# Interface mutations in a minibinder against a phage head-tail adaptor

The target was a phage head-tail adaptor from Bacillota.

Target sequence: MKIGKMDKRIILQKPELISDGAGGYKPAGANKFVDAGTVWAEFKTPKFSTQEVAGAVASVGIREIKIWYRADVVKGWRVLYGSDKLSVNHVYHIGRNETFLVVKEMVK

Starting binder sequence: MSKEEKRKELEKFIEDFKKAKSALYGLLYDMFKNIADLMVEDGYSLEEAKIMARESAEEIIPNAKAYGMSKEELRKIVDKHVEEFIKLLELLQ

The predicted pose of the binder on its target:
Amino acid sequence: MKIGKMDKRIILQKPELISDGAGGYKPAGANKFVDAGTVWAEFKTPKFSTQEVAGAVASVGIREIKIWYRADVVKGWRVLYGSDKLSVNHVYHIGRNETFLVVKEMVK
Amino acid sequence: MSKEEKRKELEKFIEDFKKAKSALYGLLYDMFKNIADLMVEDGYSLEEAKIMARESAEEIIPNAKAYGMSKEELRKIVDKHVEEFIKLLELLQ
């Protein structure tokens, strides 16, 4: 079985932050992002898992993008791939080798 | 040197990173394996592989502290291995 390889180029973007007026920060807006790097990536084949919740079975779809390890990407970042805009919903790492971005397509 | 012997030399170079049991060398193993597989299995050109190797190396430099190094120290180590990897890829032509 052939496993996908890192052969796609994506742009990572982080939310632009503004003061919330109370010593903290909040996003500047839903479409306000700044570039945080262009990197090589693999778009993982979507996987579905079956979960049993209160006696019911549910199918859960997972869409993931693999990049080389970096510590700075977190939930709330955005990925640009061609015309596609994908929101980062979760980030996890395999050691200090690889970073996985769990993403969904942004509406707009 | 035969094409098969050149391929095995590249494979040995890549596998040696796995033996080092370090976070950085584990990353280099994965990175170089990915690029070599794209050339051997998917027909990527030598020039595409060289660009990818150098760009991938640049992507990890900002994370130097994750490996206990300065950016300058990490760059020296990574650039050395990337250029050695590229020379081995050139032998496959």
């Amino acid at each position: 079985m052939k496993i996908g390889k890192m052969d796609k180029r994506i742009i990572l973007q982080k939310p632009e932050l503004i003061s919330d007026g109370a010593g903290g920060y909040k996003p500047a807006g839903a479409n306000k992002f700044v570039d945080a790097g262009t990197v090589w990536a693999e778009f993982k084949t979507p996987k579905f898992s079956t979960q049993e919740v209160a006696g019911a079975v549910a199918s859960v779809g997972i869409r993931e993008i693999k990049i080389w390890y970096r510590a700075d990407v977190v939930k709330g970042w955005r990925v640009l791939y061609g015309s596609d805009k994908l929101s980062v919903n979760h980030v996890y790492h395999i050691g200090r080798n690889e970073t996985f971005l769990v993403v969904k397509e942004m509406v707009k | 040197m035969s094409k098969e012997e050149k391929r095995k030399e590249l494979e040995k170079f890549i596998e040696d990173f796995k033996k080092a049991k370090s976070a950085l060398y584990g990353l280099l193993y994965d990175m170089f394996k990915n690029i070599a597989d794209l050339m051997v299995e998917d027909g990527y050109s030598l020039e595409e592989a060289k660009i990818m190797a150098r760009e991938s190396a640049e992507e990890i430099i900002p994370n130097a502290k994750a490996y206990g190094m300065s950016k300058e120290e990490l760059r020296k180590i990574v650039d050395k291995h990337v250029e050695e990897f590229i020379k081995l890829l050139e032998l496959l032509q």

All structures and binding effects described here were computed, and none were measured.

## Helix 3 and the surface around target W40

Round 1 introduced E55Q into the starting design, which served as the parent, meaning the best design so far. On binder helix 3, E55 had packed against target R9 and W40, forming a salt bridge with the first and a hydrogen bond with the second. Predicted binding showed no clear movement in either direction, and the parent was retained. Q55 kept the packing and the hydrogen bond, which suggested that this salt bridge contributed little.

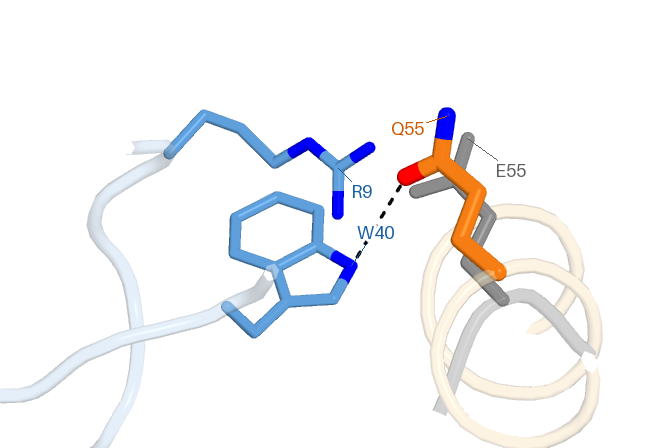
E55Q beside target R9 and W40, with the old side chain in gray, the new one in orange and target residues in blue. In every panel, a dashed line is a polar contact in that particular model; a bond that most other predictions lack is treated as absent in the text.

Round 2 tested M52F, replacing a helix 3 methionine that rested against target W40. With this mutation in place, the target was predicted to be engaged far less well than by the parent. F52 touched target M6 and W40, but binder N34 lost contact with target W68, and binder L38 and Y44 lost their respective packing and hydrogen bond to target D7. The rigid, nonpolar ring may have fitted only at its neighbors' expense.

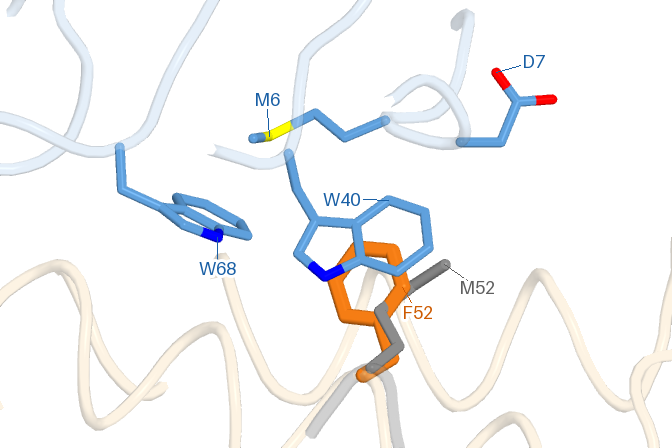
M52F with target M6, D7, W40 and W68.

Round 3 changed the same methionine beside target W40 with M52R. Per the model, the mutation probably lowered affinity sharply. No reliable binding arrangement emerged, so new contacts could not be assigned. A long, positively charged side chain may be poorly accommodated against this largely hydrophobic patch.

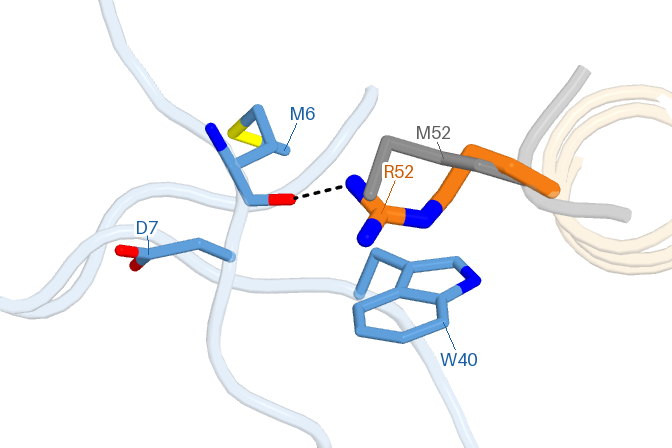
M52R with target M6, D7 and W40.

Round 4 combined L27H/M52L. On binder helix 2, L27 had packed against target W68 and N97, while M52 met target W40. Introduced into the parent, the pair produced a large loss in predicted binding, and the complex could not be modelled with confidence. A more polar residue against target W68 was a plausible cause, although neither mutation was tested alone.

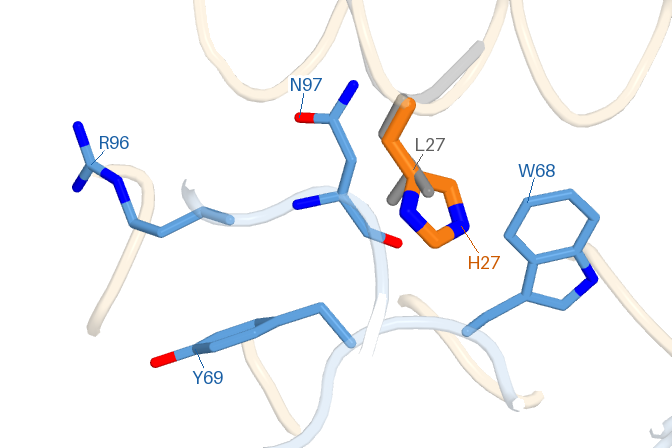
L27H, laid onto the parent's pose, with target W68, Y69, R96 and N97.

## Polar contacts of helix 2 and target residues K5 to D7

Round 5 made three helix 2 mutations, D30S/D37S/E41T. D30 had packed against target W68 and hydrogen-bonded to target N97, close to the like charge of target E98. D37 only grazed target K5, whereas E41 formed a salt bridge with it. Computed affinity stood about level with the parent's, and the mutations were not kept.

S30 still touched target W68, but the hydrogen bonds to target N97 from this position and from the binder's G26 backbone disappeared. S37 gained a hydrogen bond to target K5, which T41 scarcely reached. That bond and reduced repulsion from target E98 may have offset the losses.

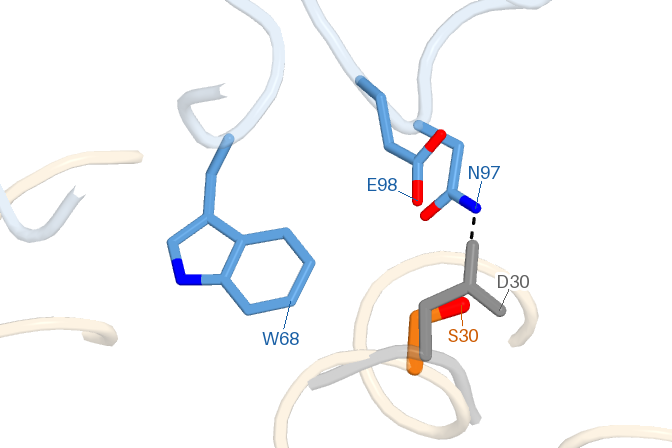
D30S with target W68, N97 and E98.

Round 6 introduced M52H at the helix 3 contact with target W40. Versus the parent, the variant was predicted to be about an equally good binder, so methionine stayed. H52 retained that contact and hydrogen-bonded to the backbone of target M6. Other shifts may have cancelled this gain: binder Y44 lost its hydrogen bond to target D7, binder D42 approached the same acidic residue, and binder E55 stopped packing against target W40.

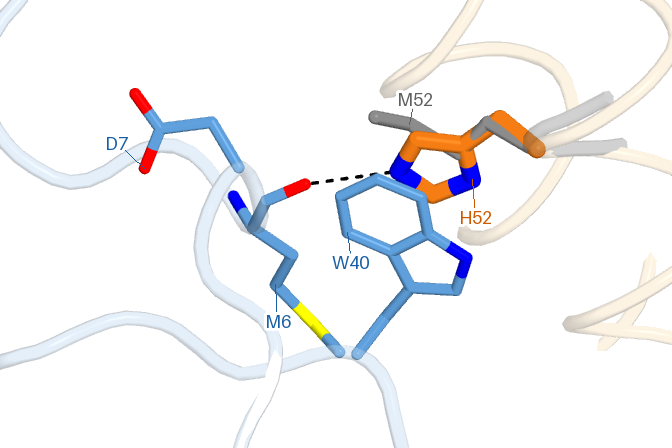
M52H with target M6, D7 and W40.

## Helix 3 and its adjoining loop

Round 7 tested N63H in the binder loop after helix 3, where asparagine lay against target R70. The direction of predicted binding was upward, and this variant became the parent. H63 still met target R70, and nearby binder A66 now packed against target Y69. The ring may have seated the loop more favorably, outweighing the loss of binder N34's contact with target W68 and binder Y44's hydrogen bond to target D7.

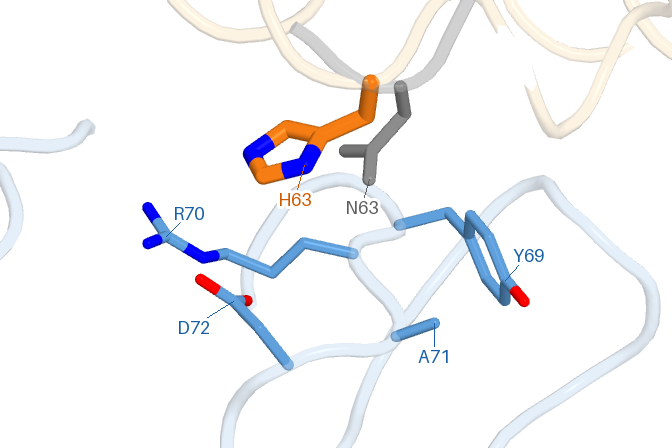
N63H with target Y69, R70, A71 and D72.

Round 8 replaced the methionine facing target W40 through M52W. With tryptophan in place, modelled engagement of the target was worse than the parent's. W52 packed against target W40 and W68 and hydrogen-bonded to the target M6 backbone, while binder S56 gained a hydrogen bond to target W68. However, binder L27 lost contact with target W68, binder L38 left target D7, and binder D42 moved near that residue's like charge.

Aromatic rings at position 52 thus appeared to disturb the surrounding contacts. The backbone hydrogen bond made by histidine and tryptophan may have given compensation that phenylalanine lacked.

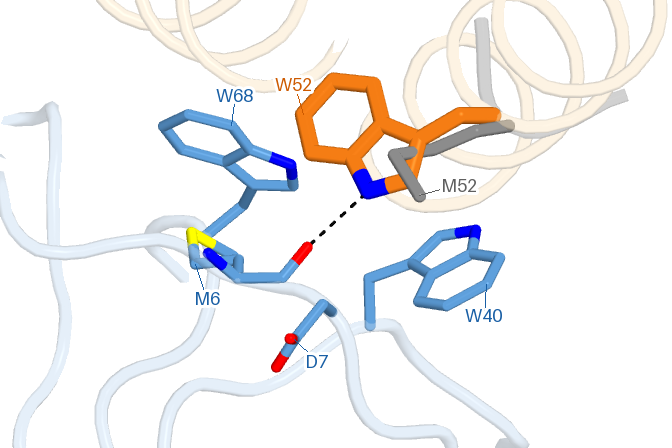
M52W with target M6, D7, W40 and W68.

Round 9 reversed a helix 3 charge with E59K. E59 had formed a salt bridge with target R9, packed against target V39 and W40, and hydrogen-bonded to the W40 backbone. According to the model, the mutation probably caused a steep drop in affinity, and no dependable pose was found. Lysine would be expected to repel target R9 and could not replace glutamate as a hydrogen-bond acceptor.

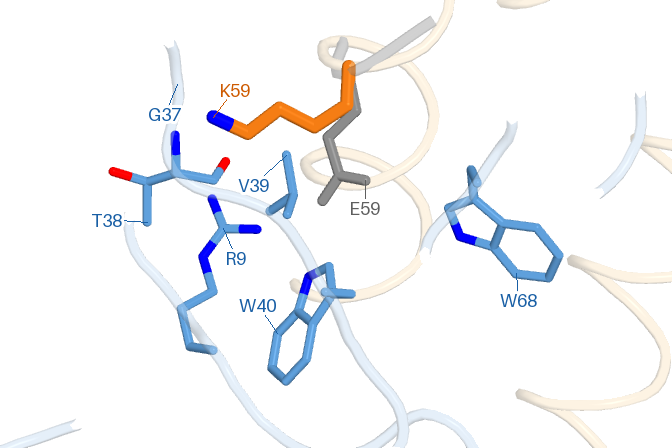
E59K, laid onto the parent's pose, with target residues including R9, V39 and W40.

Round 10 shortened both glutamates contacting target R9 and W40 through E55D/E59D. Placed in the parent, these mutations produced a large loss in computed binding. D55 still touched both residues but made neither the salt bridge nor the hydrogen bond. D59 kept its polar interactions and its contact with target V39, but no longer packed against target W40. Charge alone therefore seemed insufficient, with side-chain reach mattering at one or both positions.

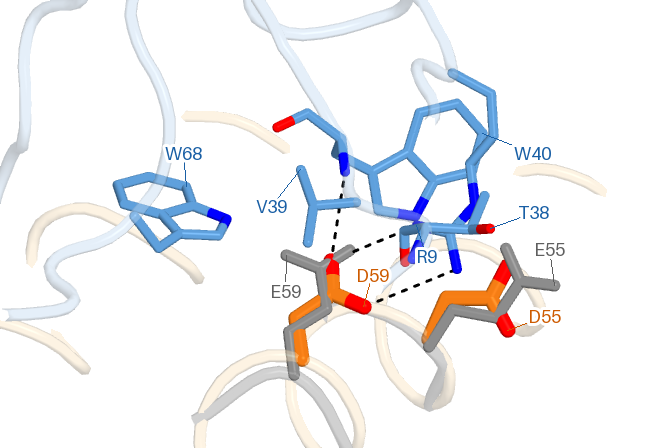
E55D/E59D with target R9, T38, V39, W40 and W68.

## Helix 2 and the target surface from K5 to E98

Round 11 tested L27R/D37E/D42S. L27 had lain against target W68 and N97, while D37 and D42 both touched target K5, the latter also through a salt bridge. Predicted affinity stood far below the parent's, and the binder could not be placed reliably. Putting a charge into the leucine's packing site or removing the salt bridge could each have contributed.

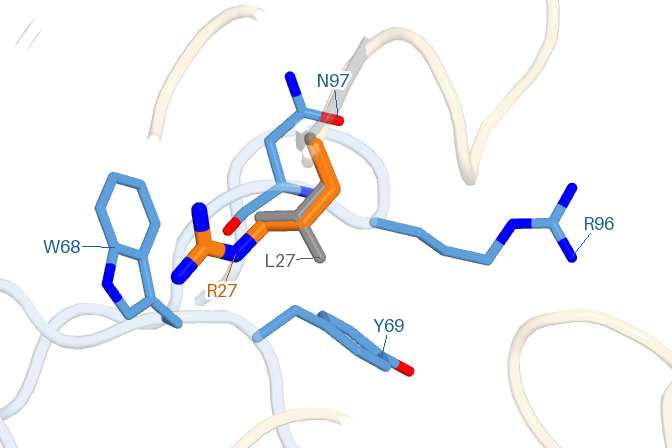
L27R, laid onto the parent's pose, with target W68, Y69, R96 and N97.

Round 12 paired D30K/M52I. D30 had contacted target W68 and N97 while sitting near the acidic target E98, and M52 had rested on target W40. Versus the parent, the variant was predicted to be the stronger binder, and both mutations were carried forward.

K30 packed against target W68 and E98 and formed a salt bridge with E98, while I52 maintained contact with target W40. Binder Y44 gained packing and a hydrogen bond with target D7, although the binder's G26 backbone lost its bond to target N97. Turning repulsion into attraction was a likely benefit, but its share could not be separated from that of isoleucine.

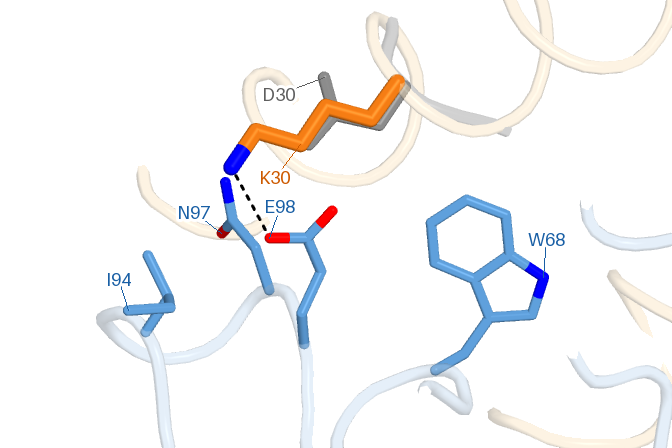
D30K with target W68, I94, N97 and E98.

Round 13 introduced G26E/D42S/E55F. G26 had made only glancing contact with target N97, D42 had a salt bridge to target K5, and E55 had paired with target R9 while packing against and hydrogen-bonding to target W40. Predicted binding moved steeply downward, leaving no trustworthy structure to inspect. Crowding at position 26 and lost polar interactions at 42 and 55 were possible explanations.

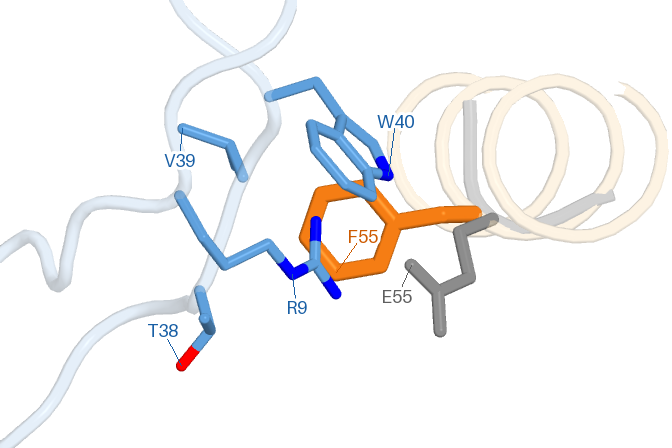
E55F, laid onto the parent's pose, with target R9, T38, V39 and W40.

Round 14 tested N34D/D42E on helix 2. N34 had packed against target M6 and hydrogen-bonded to its backbone, and D42 had paired with target K5. With both mutations in place, the target was predicted to be engaged far more weakly. D34 merely brushed target M6 and W68, and E42 hardly reached target K5. Aspartate lacks asparagine's hydrogen-bond donor, and the longer glutamate may have misplaced its charge, so either change could have been responsible.

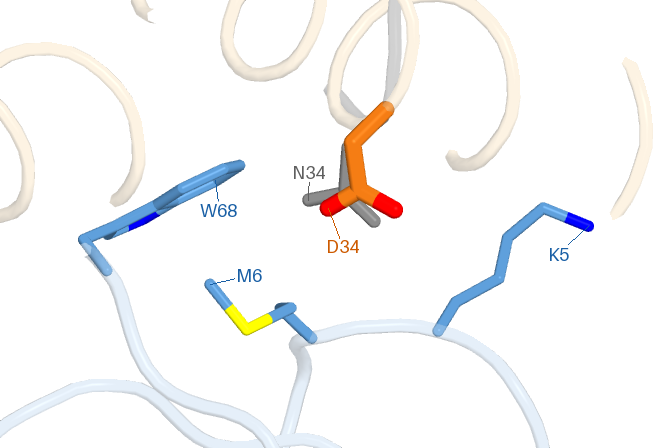
N34D with target K5, M6 and W68.

## Contacts around target M6, R96 and N97

Round 15 combined N34H/Y67D. Both original residues had hydrogen-bonded to the target backbone, N34 at M6 and the loop residue Y67 at R96. Per the model, the pair probably reduced affinity greatly. The bound arrangement was too uncertain to show why, though disruption of either backbone bond was plausible.

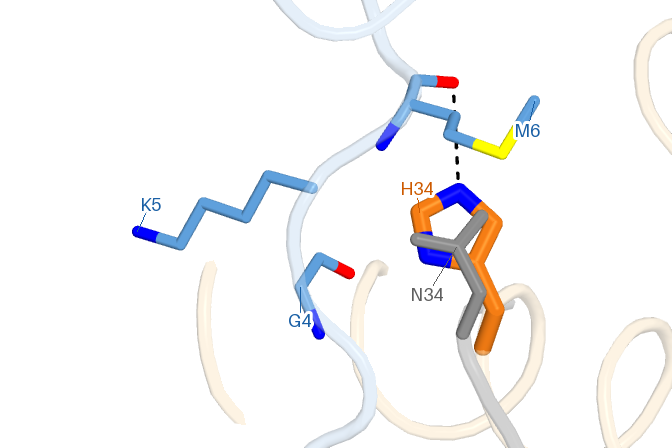
N34H with target G4, K5 and M6.

Round 16 made L27K/D42E, where L27 had packed against target N97 and D42 had formed its salt bridge with target K5. Introduced into the parent, the pair produced a large predicted loss in binding. The binder adopted a different pose, in which K27 had no consistent partner and E42 paired with target K104. This suggested that the original interface had been destabilized, without identifying which mutation was responsible.

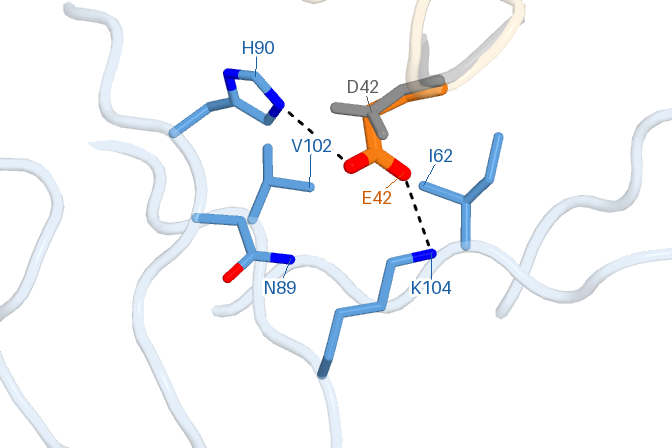
D42E, with the parent laid onto the new pose, near target I62, N89, H90, V102 and K104.

Round 17 tested G26S/I51K/S56M. G26 had grazed target N97, while on helix 3, I51 had no persistent target contact and S56 only just reached target W40 and W68. Predicted affinity stood above the parent's, and all three mutations were kept.

S26 hydrogen-bonded to target N97, as binder K30 now did too, and M56 packed against target M6, W40 and W68. K51 made no stable target contact, and binder L38 and Y44 lost their contacts with target D7. Fuller hydrophobic packing and the added hydrogen bonds probably explained the gain, although no mutation was isolated.

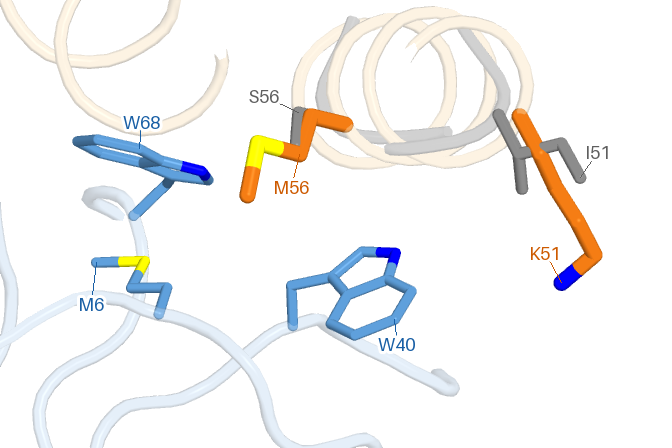
I51K/S56M with target M6, W40 and W68.

## The complete interface

The best design carried G26S/D30K/I51K/M52I/S56M/N63H. It was predicted to bind far better than the starting design, and its interface was modelled with confidence.

Final binder sequence: MSKEEKRKELEKFIEDFKKAKSALYSLLYKMFKNIADLMVEDGYSLEEAKKIAREMAEEIIPHAKAYGMSKEELRKIVDKHVEEFIKLLELLQ

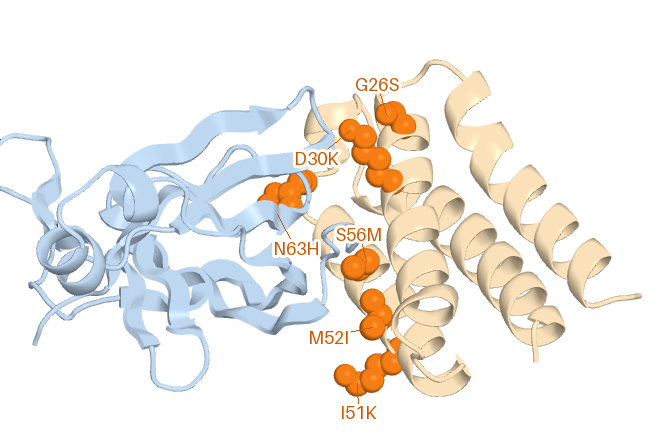
The final complex, with the target in pale blue, the binder in pale orange and side chains that differ from the start as orange spheres.

The predictions favored a nonaromatic, hydrophobic center, with binder L27 and M31 against target W68, I52 against target W40, and M56 spanning target M6, W40 and W68. Around it, they favored complementary charges: binder E59 for target R9, K30 for target E98, and acidic residues at 41 and 42 for target K5. Binder position 55 accepted glutamate or glutamine, both of which hydrogen-bonded to target W40. The preferred design also placed a small hydrogen-bonding residue at 26 beside target N97, histidine at 63 against target R70, and binder N34 and Y67 where they could bond to the target backbone.

The predictions disfavored lysine at binder position 59 and phenylalanine, tryptophan or arginine at 52. On evidence from combined mutations only, they also argued against polar or charged residues at 27, shortening both E55 and E59, and replacing N34 or D42, even with a chemically similar side chain.